The target is an aspartate kinase from candidate-phyla bacteria, and the sequence used may cover just one domain. Its binding site combines β-strands, helical surfaces and nearby loops.

Target sequence: MGDLIDKIEQNTKIAKVTLHSVVDRQGIAAEIFSALGDHGLNVELISTSSVGRGRSDISFAVLESDLSDVVKLFETIKGNFGAGEIAVNKDRALITIYGTKLATTPGAAGKIFKVLAENGINIDMISASLTVLSIVVEQDRITSAIEAIEKEFPIK

Starting minibinder, 91 residues: SERARRRRARRVARLKAEAAREFGITLVPVPDDGGNPAVQISVRDNENNPKKNALAVALAAYFKAIDTVDYDDEVMDGLVDEAEELLEELQ

Predicted starting complex, target first:
Amino acid sequence: MGDLIDKIEQNTKIAKVTLHSVVDRQGIAAEIFSALGDHGLNVELISTSSVGRGRSDISFAVLESDLSDVVKLFETIKGNFGAGEIAVNKDRALITIYGTKLATTPGAAGKIFKVLAENGINIDMISASLTVLSIVVEQDRITSAIEAIEKEFPIK
Amino acid sequence: SERARRRRARRVARLKAEAAREFGITLVPVPDDGGNPAVQISVRDNENNPKKNALAVALAAYFKAIDTVDYDDEVMDGLVDEAEELLEELQ
Repeated sequence: MGDLIDKIEQNTKIAKVTLHSVVDRQGIAAEIFSALGDHGLNVELISTSSVGRGRSDISFAVLESDLSDVVKLFETIKGNFGAGEIAVNKDRALITIYGTKLATTPGAAGKIFKVLAENGINIDMISASLTVLSIVVEQDRITSAIEAIEKEFPIK
Repeated sequence: SERARRRRARRVARLKAEAAREFGITLVPVPDDGGNPAVQISVRDNENNPKKNALAVALAAYFKAIDTVDYDDEVMDGLVDEAEELLEELQ
């Protein structure tokens, strides 16, 4: 039970870039991923939020070191997606939680989210695979977030 | 069993539709990431609700397991049961 998490990694140099009011069509996230990849720019996480009328806001977690290039690319291509304003939120951090059974053990991920909520830690973005859970939080919350998780799931 | 797997698939299809409609939970398939399949999770109304996040992860885990590796029925039923319970508590 106490070995659900193998390790936790952190990156405190993350920014979130949001494309506002993107046309909400099938495959739009894949098109944007492809454009970034064609320019050698990595995305750590992506999320979307419907804003009504067939449009969505799409957010990307990127390395701070790539931020300028990502913004430049998005300014160039935003018309292809009908996007409006581009917003940037600096001072983000990425927590990467490794555990071979983490996502498939009922209640485990929920307990992580509960612990973070009890400690007043807002979760900005989530990505999950079978063995990795990735969470974007505010940069000034990273230490308390990791401490809260490690208290609940001691790492050996 | 084949019958149990078909019943489970119907339950999950309903859960996915309800999660998307009520909470804006969508699963964004990620292109090949070097061997670890992933699902990006989008949740409408970013209110830091741990039950919404847990529901989204349970659904992502289910769809990744069925596409990538074949887990036994007991594990898969557990994921679906968790997702149903979470959805019930959110409603």

All structures and binding effects here were computed, and none has been tested experimentally. Each variant was made from the best design so far, called the reference, and compared with it. Mutated residues always belong to the binder.

## Val57→Ile/Glu82→Tyr

Val57→Ile/Glu82→Tyr lowered predicted affinity. In helix 2, isoleucine kept valine's packing against target Phe113 and Ile126 and added Ile123. In helix 3, tyrosine packed against and hydrogen-bonded to target Lys114, where glutamate had lacked a steady partner. These added contacts did not explain the decline.

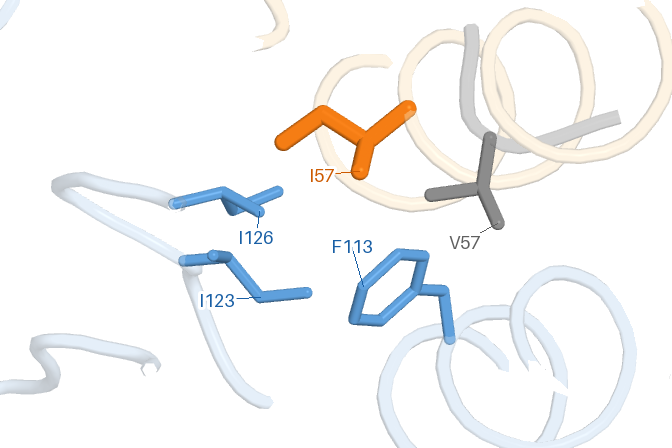
Val57→Ile beside target Phe113, Ile123 and Ile126, with the old side chain gray, the new one orange and target residues blue. Here and below, any dashes link polar atoms that lie close in one sampled model; the text follows the consensus of the predictions, so the two can differ.

## Ala65→Leu

Predicted affinity was far lower with Ala65→Leu. This helix 2 alanine had made no consistent target contact, and the variant could not be placed reliably on the target. There may have been too little room for leucine.

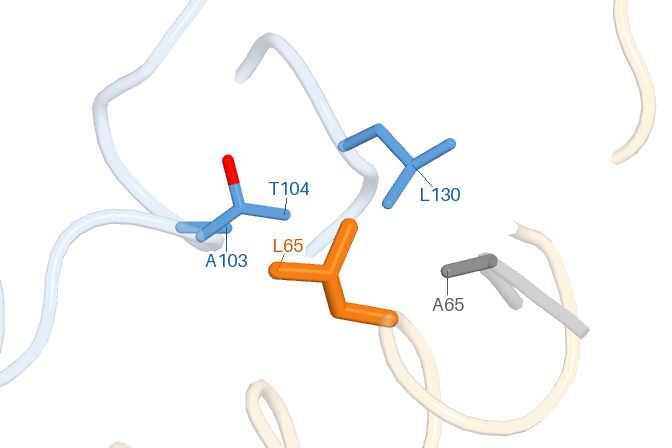
Ala65→Leu near target Ala103, Thr104 and Leu130.

## Gln40→Leu/Leu79→Ile

Gln40→Leu/Leu79→Ile gave much lower predicted affinity. Gln40, in strand 2, had only grazed target Ile46 and Ile126, while Leu79, in helix 3, had brushed target Pro106. The variant's binding mode was uncertain, and neither mutation could be blamed alone.

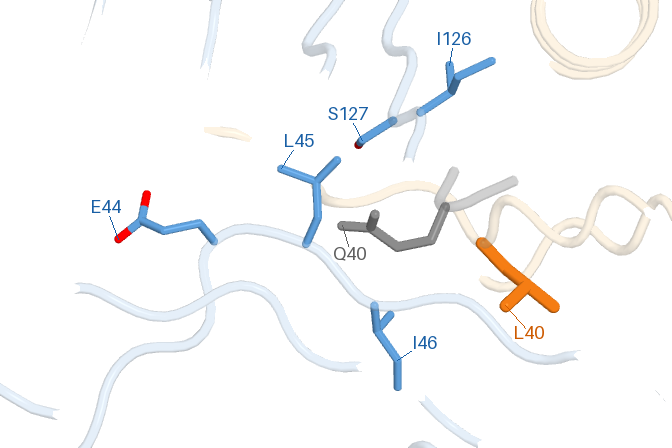
Gln40→Leu near target Ile46, Ile126 and Ser127.

## Ala61→Leu

With Ala61→Leu, predicted affinity fell. Alanine, in helix 2, had no steady partner, whereas leucine lay against target Ala109, Gly110 and Phe113. Such hydrophobic packing often helps, so the contacts left the loss unexplained.

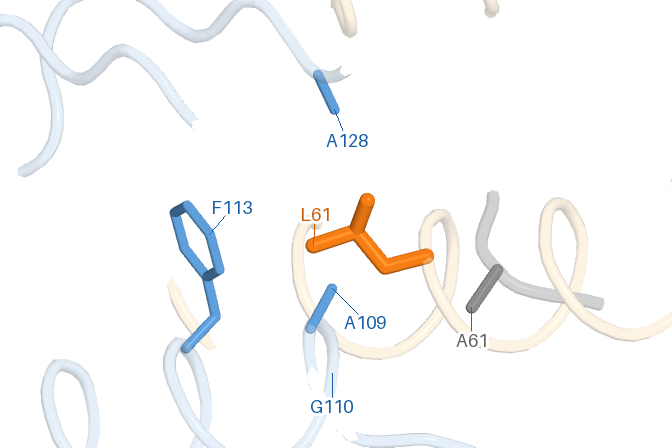
Ala61→Leu with target Ala109, Gly110 and Phe113.

## Tyr71→Phe

The loop mutation Tyr71→Phe reduced predicted affinity. Tyrosine had lightly touched target Thr104, and phenylalanine settled against Thr104 and Pro106. Removing the hydroxyl may have carried a cost that these contacts did not reveal.

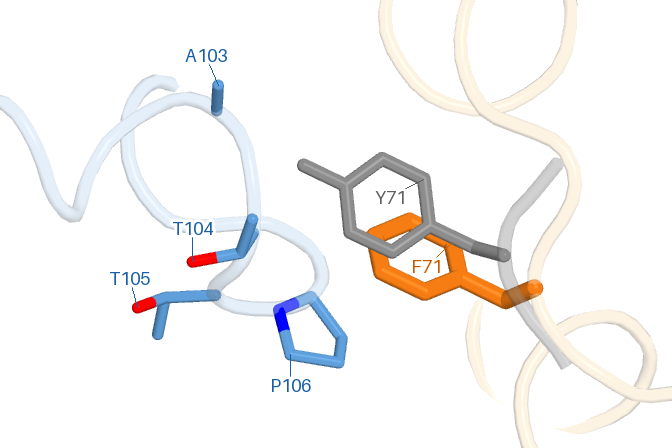
Tyr71→Phe beside target Thr104 and Pro106.

## Pro37→Gln

Pro37→Gln came out lower in predicted affinity. This loop position traded marginal contact with target Ser129 and Leu130 for equally marginal contact with Ala128. Proline restricts the backbone and may have steadied the approach to strand 2.

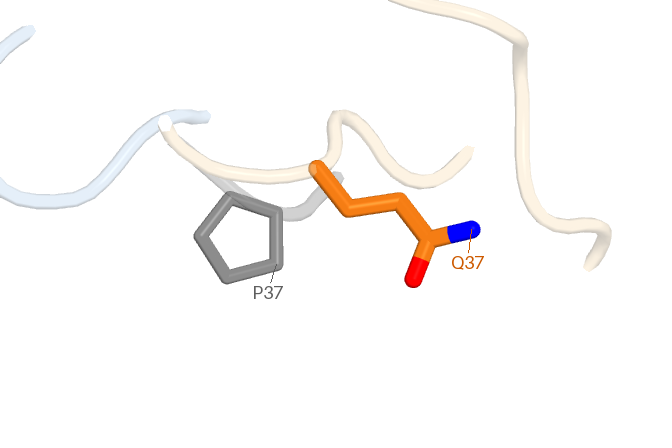
Pro37→Gln, with no target residue close enough to draw.

## Val39→Ile/Gln40→Thr

Predicted affinity was higher with Val39→Ile/Gln40→Thr, and this variant replaced the starting design as the reference. In strand 2, position 39 kept its backbone hydrogen bond to target Ala128. Where glutamine had made only glancing contact, Thr40 hydrogen-bonded to the backbone of target Ile46 and packed against Ile46 and Ser47. Binder Val30 and Pro31 also gained packing against target Phe33.

Threonine is short, β-branched and well suited to strands, which may have improved the fit, although neither mutation was tested alone.

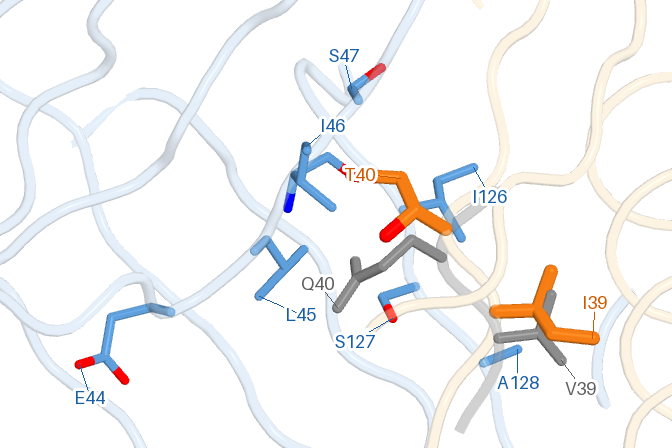
Val39→Ile/Gln40→Thr with target Ile46, Ser47 and Ala128.

## Thr40→Asp

Thr40→Asp lowered predicted affinity relative to the new reference. Threonine's hydrogen bond and packing disappeared, aspartate found no lasting partner, and the binder sat differently on the target. A charged residue with low strand propensity probably suited this position poorly.

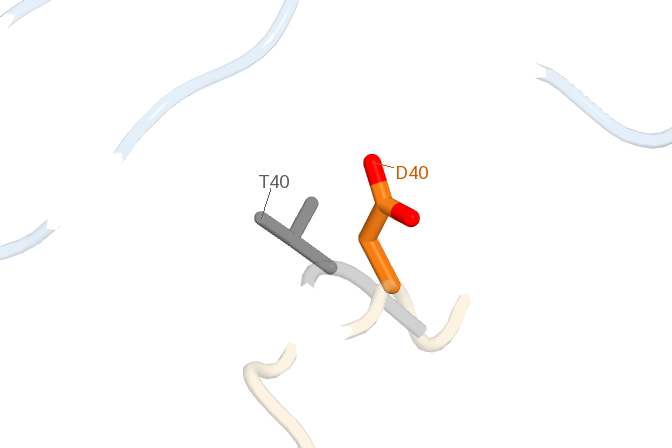
Thr40→Asp, with no target residue within drawing range.

## Val75→Ile

Val75→Ile left predicted affinity essentially unchanged. Both side chains packed from helix 3 against target Thr104, so the extra carbon reached no new partner. Elsewhere, binder Val30 lost its contact with target Phe33. Valine was retained.

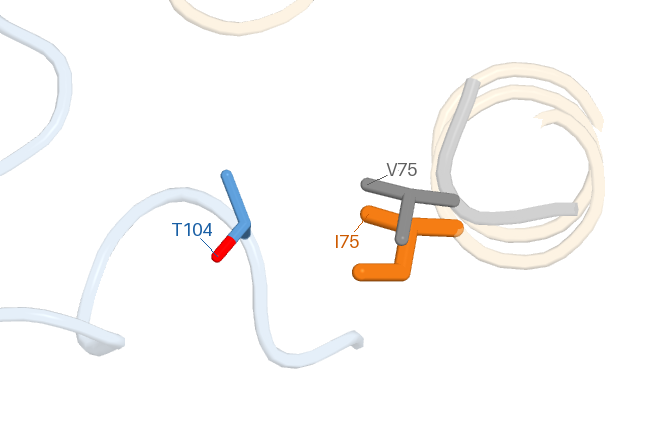
Val75→Ile beside target Thr104.

## Ala61→Arg

Ala61→Arg raised predicted affinity and was carried forward. In the reference, alanine had by now come to rest against target Ala103. Arginine packed against target Leu102, Ala103 and Leu130 and hydrogen-bonded to the backbones of Ser129 and Val132.

Its long aliphatic stem can cover nonpolar surface while its guanidinium tip donates hydrogen bonds, which leucine's side chain cannot do. This apparently outweighed lost packing between binder Tyr71 and target Thr104, and between binder Glu82 and target Pro106.

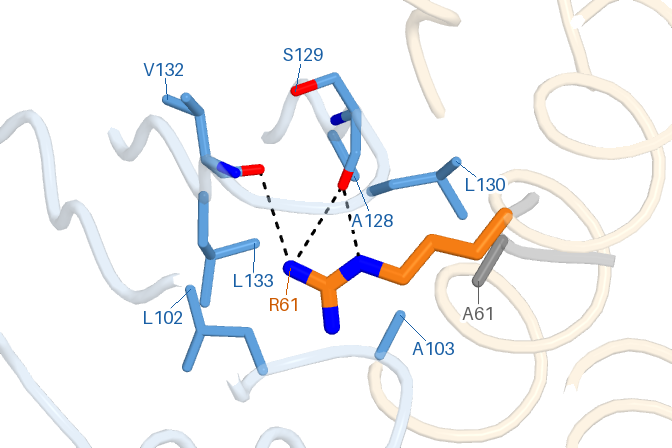
Ala61→Arg among target Leu102, Ala103, Ser129, Leu130 and Val132.

## Thr40→Asp with Arg61 present

Repeated on the updated reference, Thr40→Asp gave far lower predicted affinity. Threonine's packing against target Ile46 gave way to hydrogen bonds with the Ile46 backbone and Ser127. Meanwhile, binder Asn48 lost its packing against target Ile123, and binder Arg61 lost its bond to target Val132. Aspartate was thus disfavored in both backgrounds, even when it found polar partners.

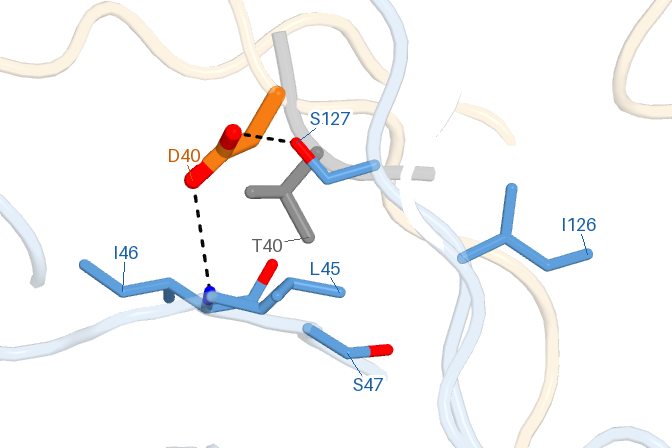
Thr40→Asp beside target Ile46, Ser47 and Ser127.

## Arg61→Trp

Predicted affinity dropped sharply with Arg61→Trp. Arginine had bridged the target segments around Ala103 and Leu130, whereas tryptophan yielded no dependable model of the complex. Its broad, rigid ring probably could not reproduce arginine's flexible reach to the target backbone.

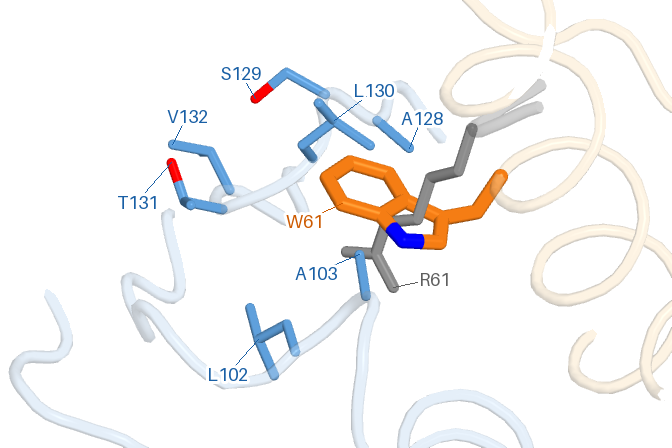
Arg61→Trp near target Leu102, Ala103, Leu130 and Val132.

## Val30→Thr/Thr40→Gln

For Val30→Thr/Thr40→Gln, predicted affinity was much lower. Loop residue Val30 had rested against target Phe33, and Thr40 against target Ile46, but the variant's placement was unreliable. Adding polarity beside the aromatic ring, restoring the longer glutamine, or both could have been responsible.

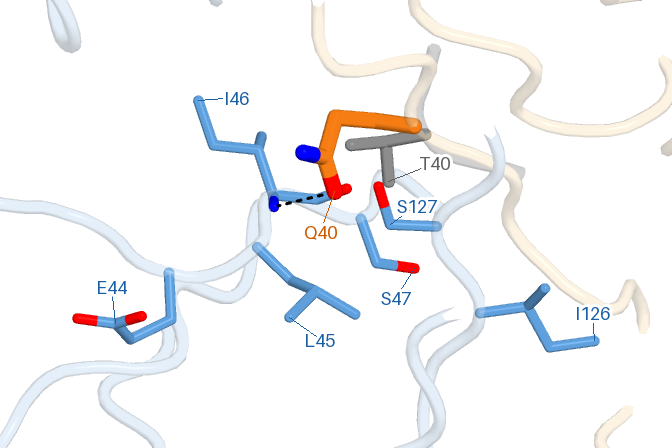
Thr40→Gln near target Ile46, Ser47 and Ile126.

## Glu82→Phe

Glu82→Phe caused a large fall in predicted affinity. Glutamate had hydrogen-bonded to the backbone of target Gly107, which a phenyl ring cannot do. That loss may have contributed, but no trustworthy bound structure emerged to clarify it.

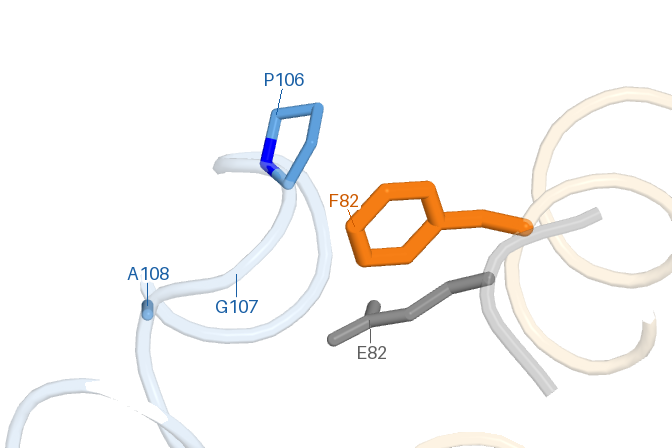
Glu82→Phe near target Pro106, Gly107 and Ala108.

## Lys64→Val

Lys64→Val gave higher predicted affinity and was kept. Both residues packed from helix 2 against target Leu130, and binder Ala38 gained contact with target Ser129. A compact, nonpolar side chain may have matched the leucine better than a flexible, charged one.

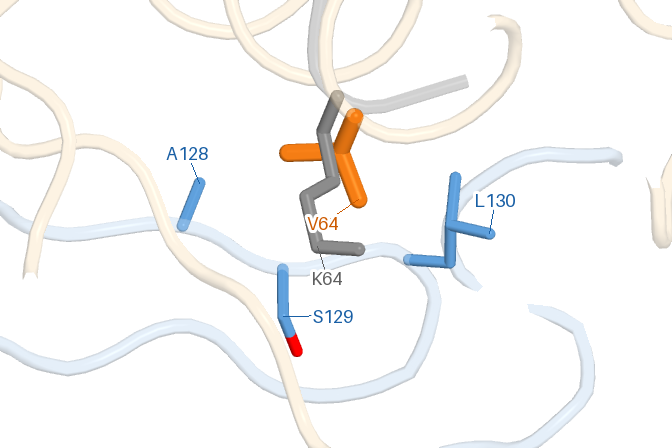
Lys64→Val beside target Ala128, Ser129 and Leu130.

## Final design

The best design carried Val39→Ile/Gln40→Thr/Ala61→Arg/Lys64→Val. Its predicted affinity was far higher than the starting design's, and its interface was modeled with confidence.

Final sequence: SERARRRRARRVARLKAEAAREFGITLVPVPDDGGNPAITISVRDNENNPKKNALAVALARYFVAIDTVDYDDEVMDGLVDEAEELLEELQ

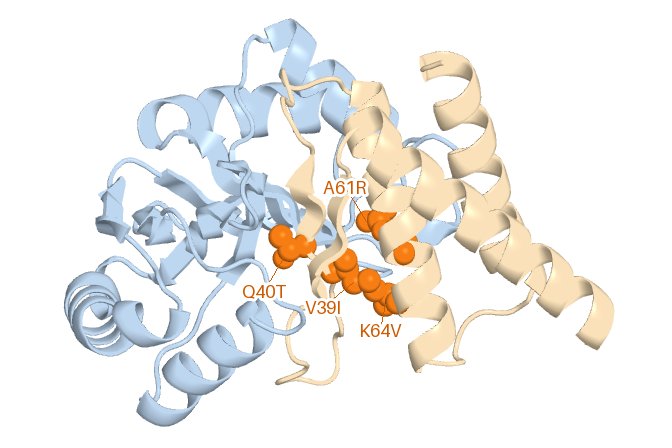
The final complex, with the target pale blue, the binder pale orange and the mutated side chains as orange spheres.

## What the target favored

The predictions favored a binder strand paired with the target backbone, through binder Ile39 to target Ala128 and binder Ile41 to target Ile126. Between them, position 40 did best with compact, neutral threonine against target Ile46. On helix 2, they favored arginine at 61, combining packing with backbone hydrogen bonds, and small nonpolar residues at 64 and 65 against target Leu130.

Around this core, binder Val30 and Pro31 covered target Phe33, while binder Pro50, Asn53 and Val57 covered target Phe113. Binder Pro37, Tyr71 and Glu82 were preferred over their single replacements, and position 75 accepted valine or isoleucine.

The models argued against aspartate at 40, leucine or tryptophan at 61, leucine at 65 and phenylalanine at 82. Added hydrophobic bulk was no reliable route to higher predicted affinity, even when it created new contacts.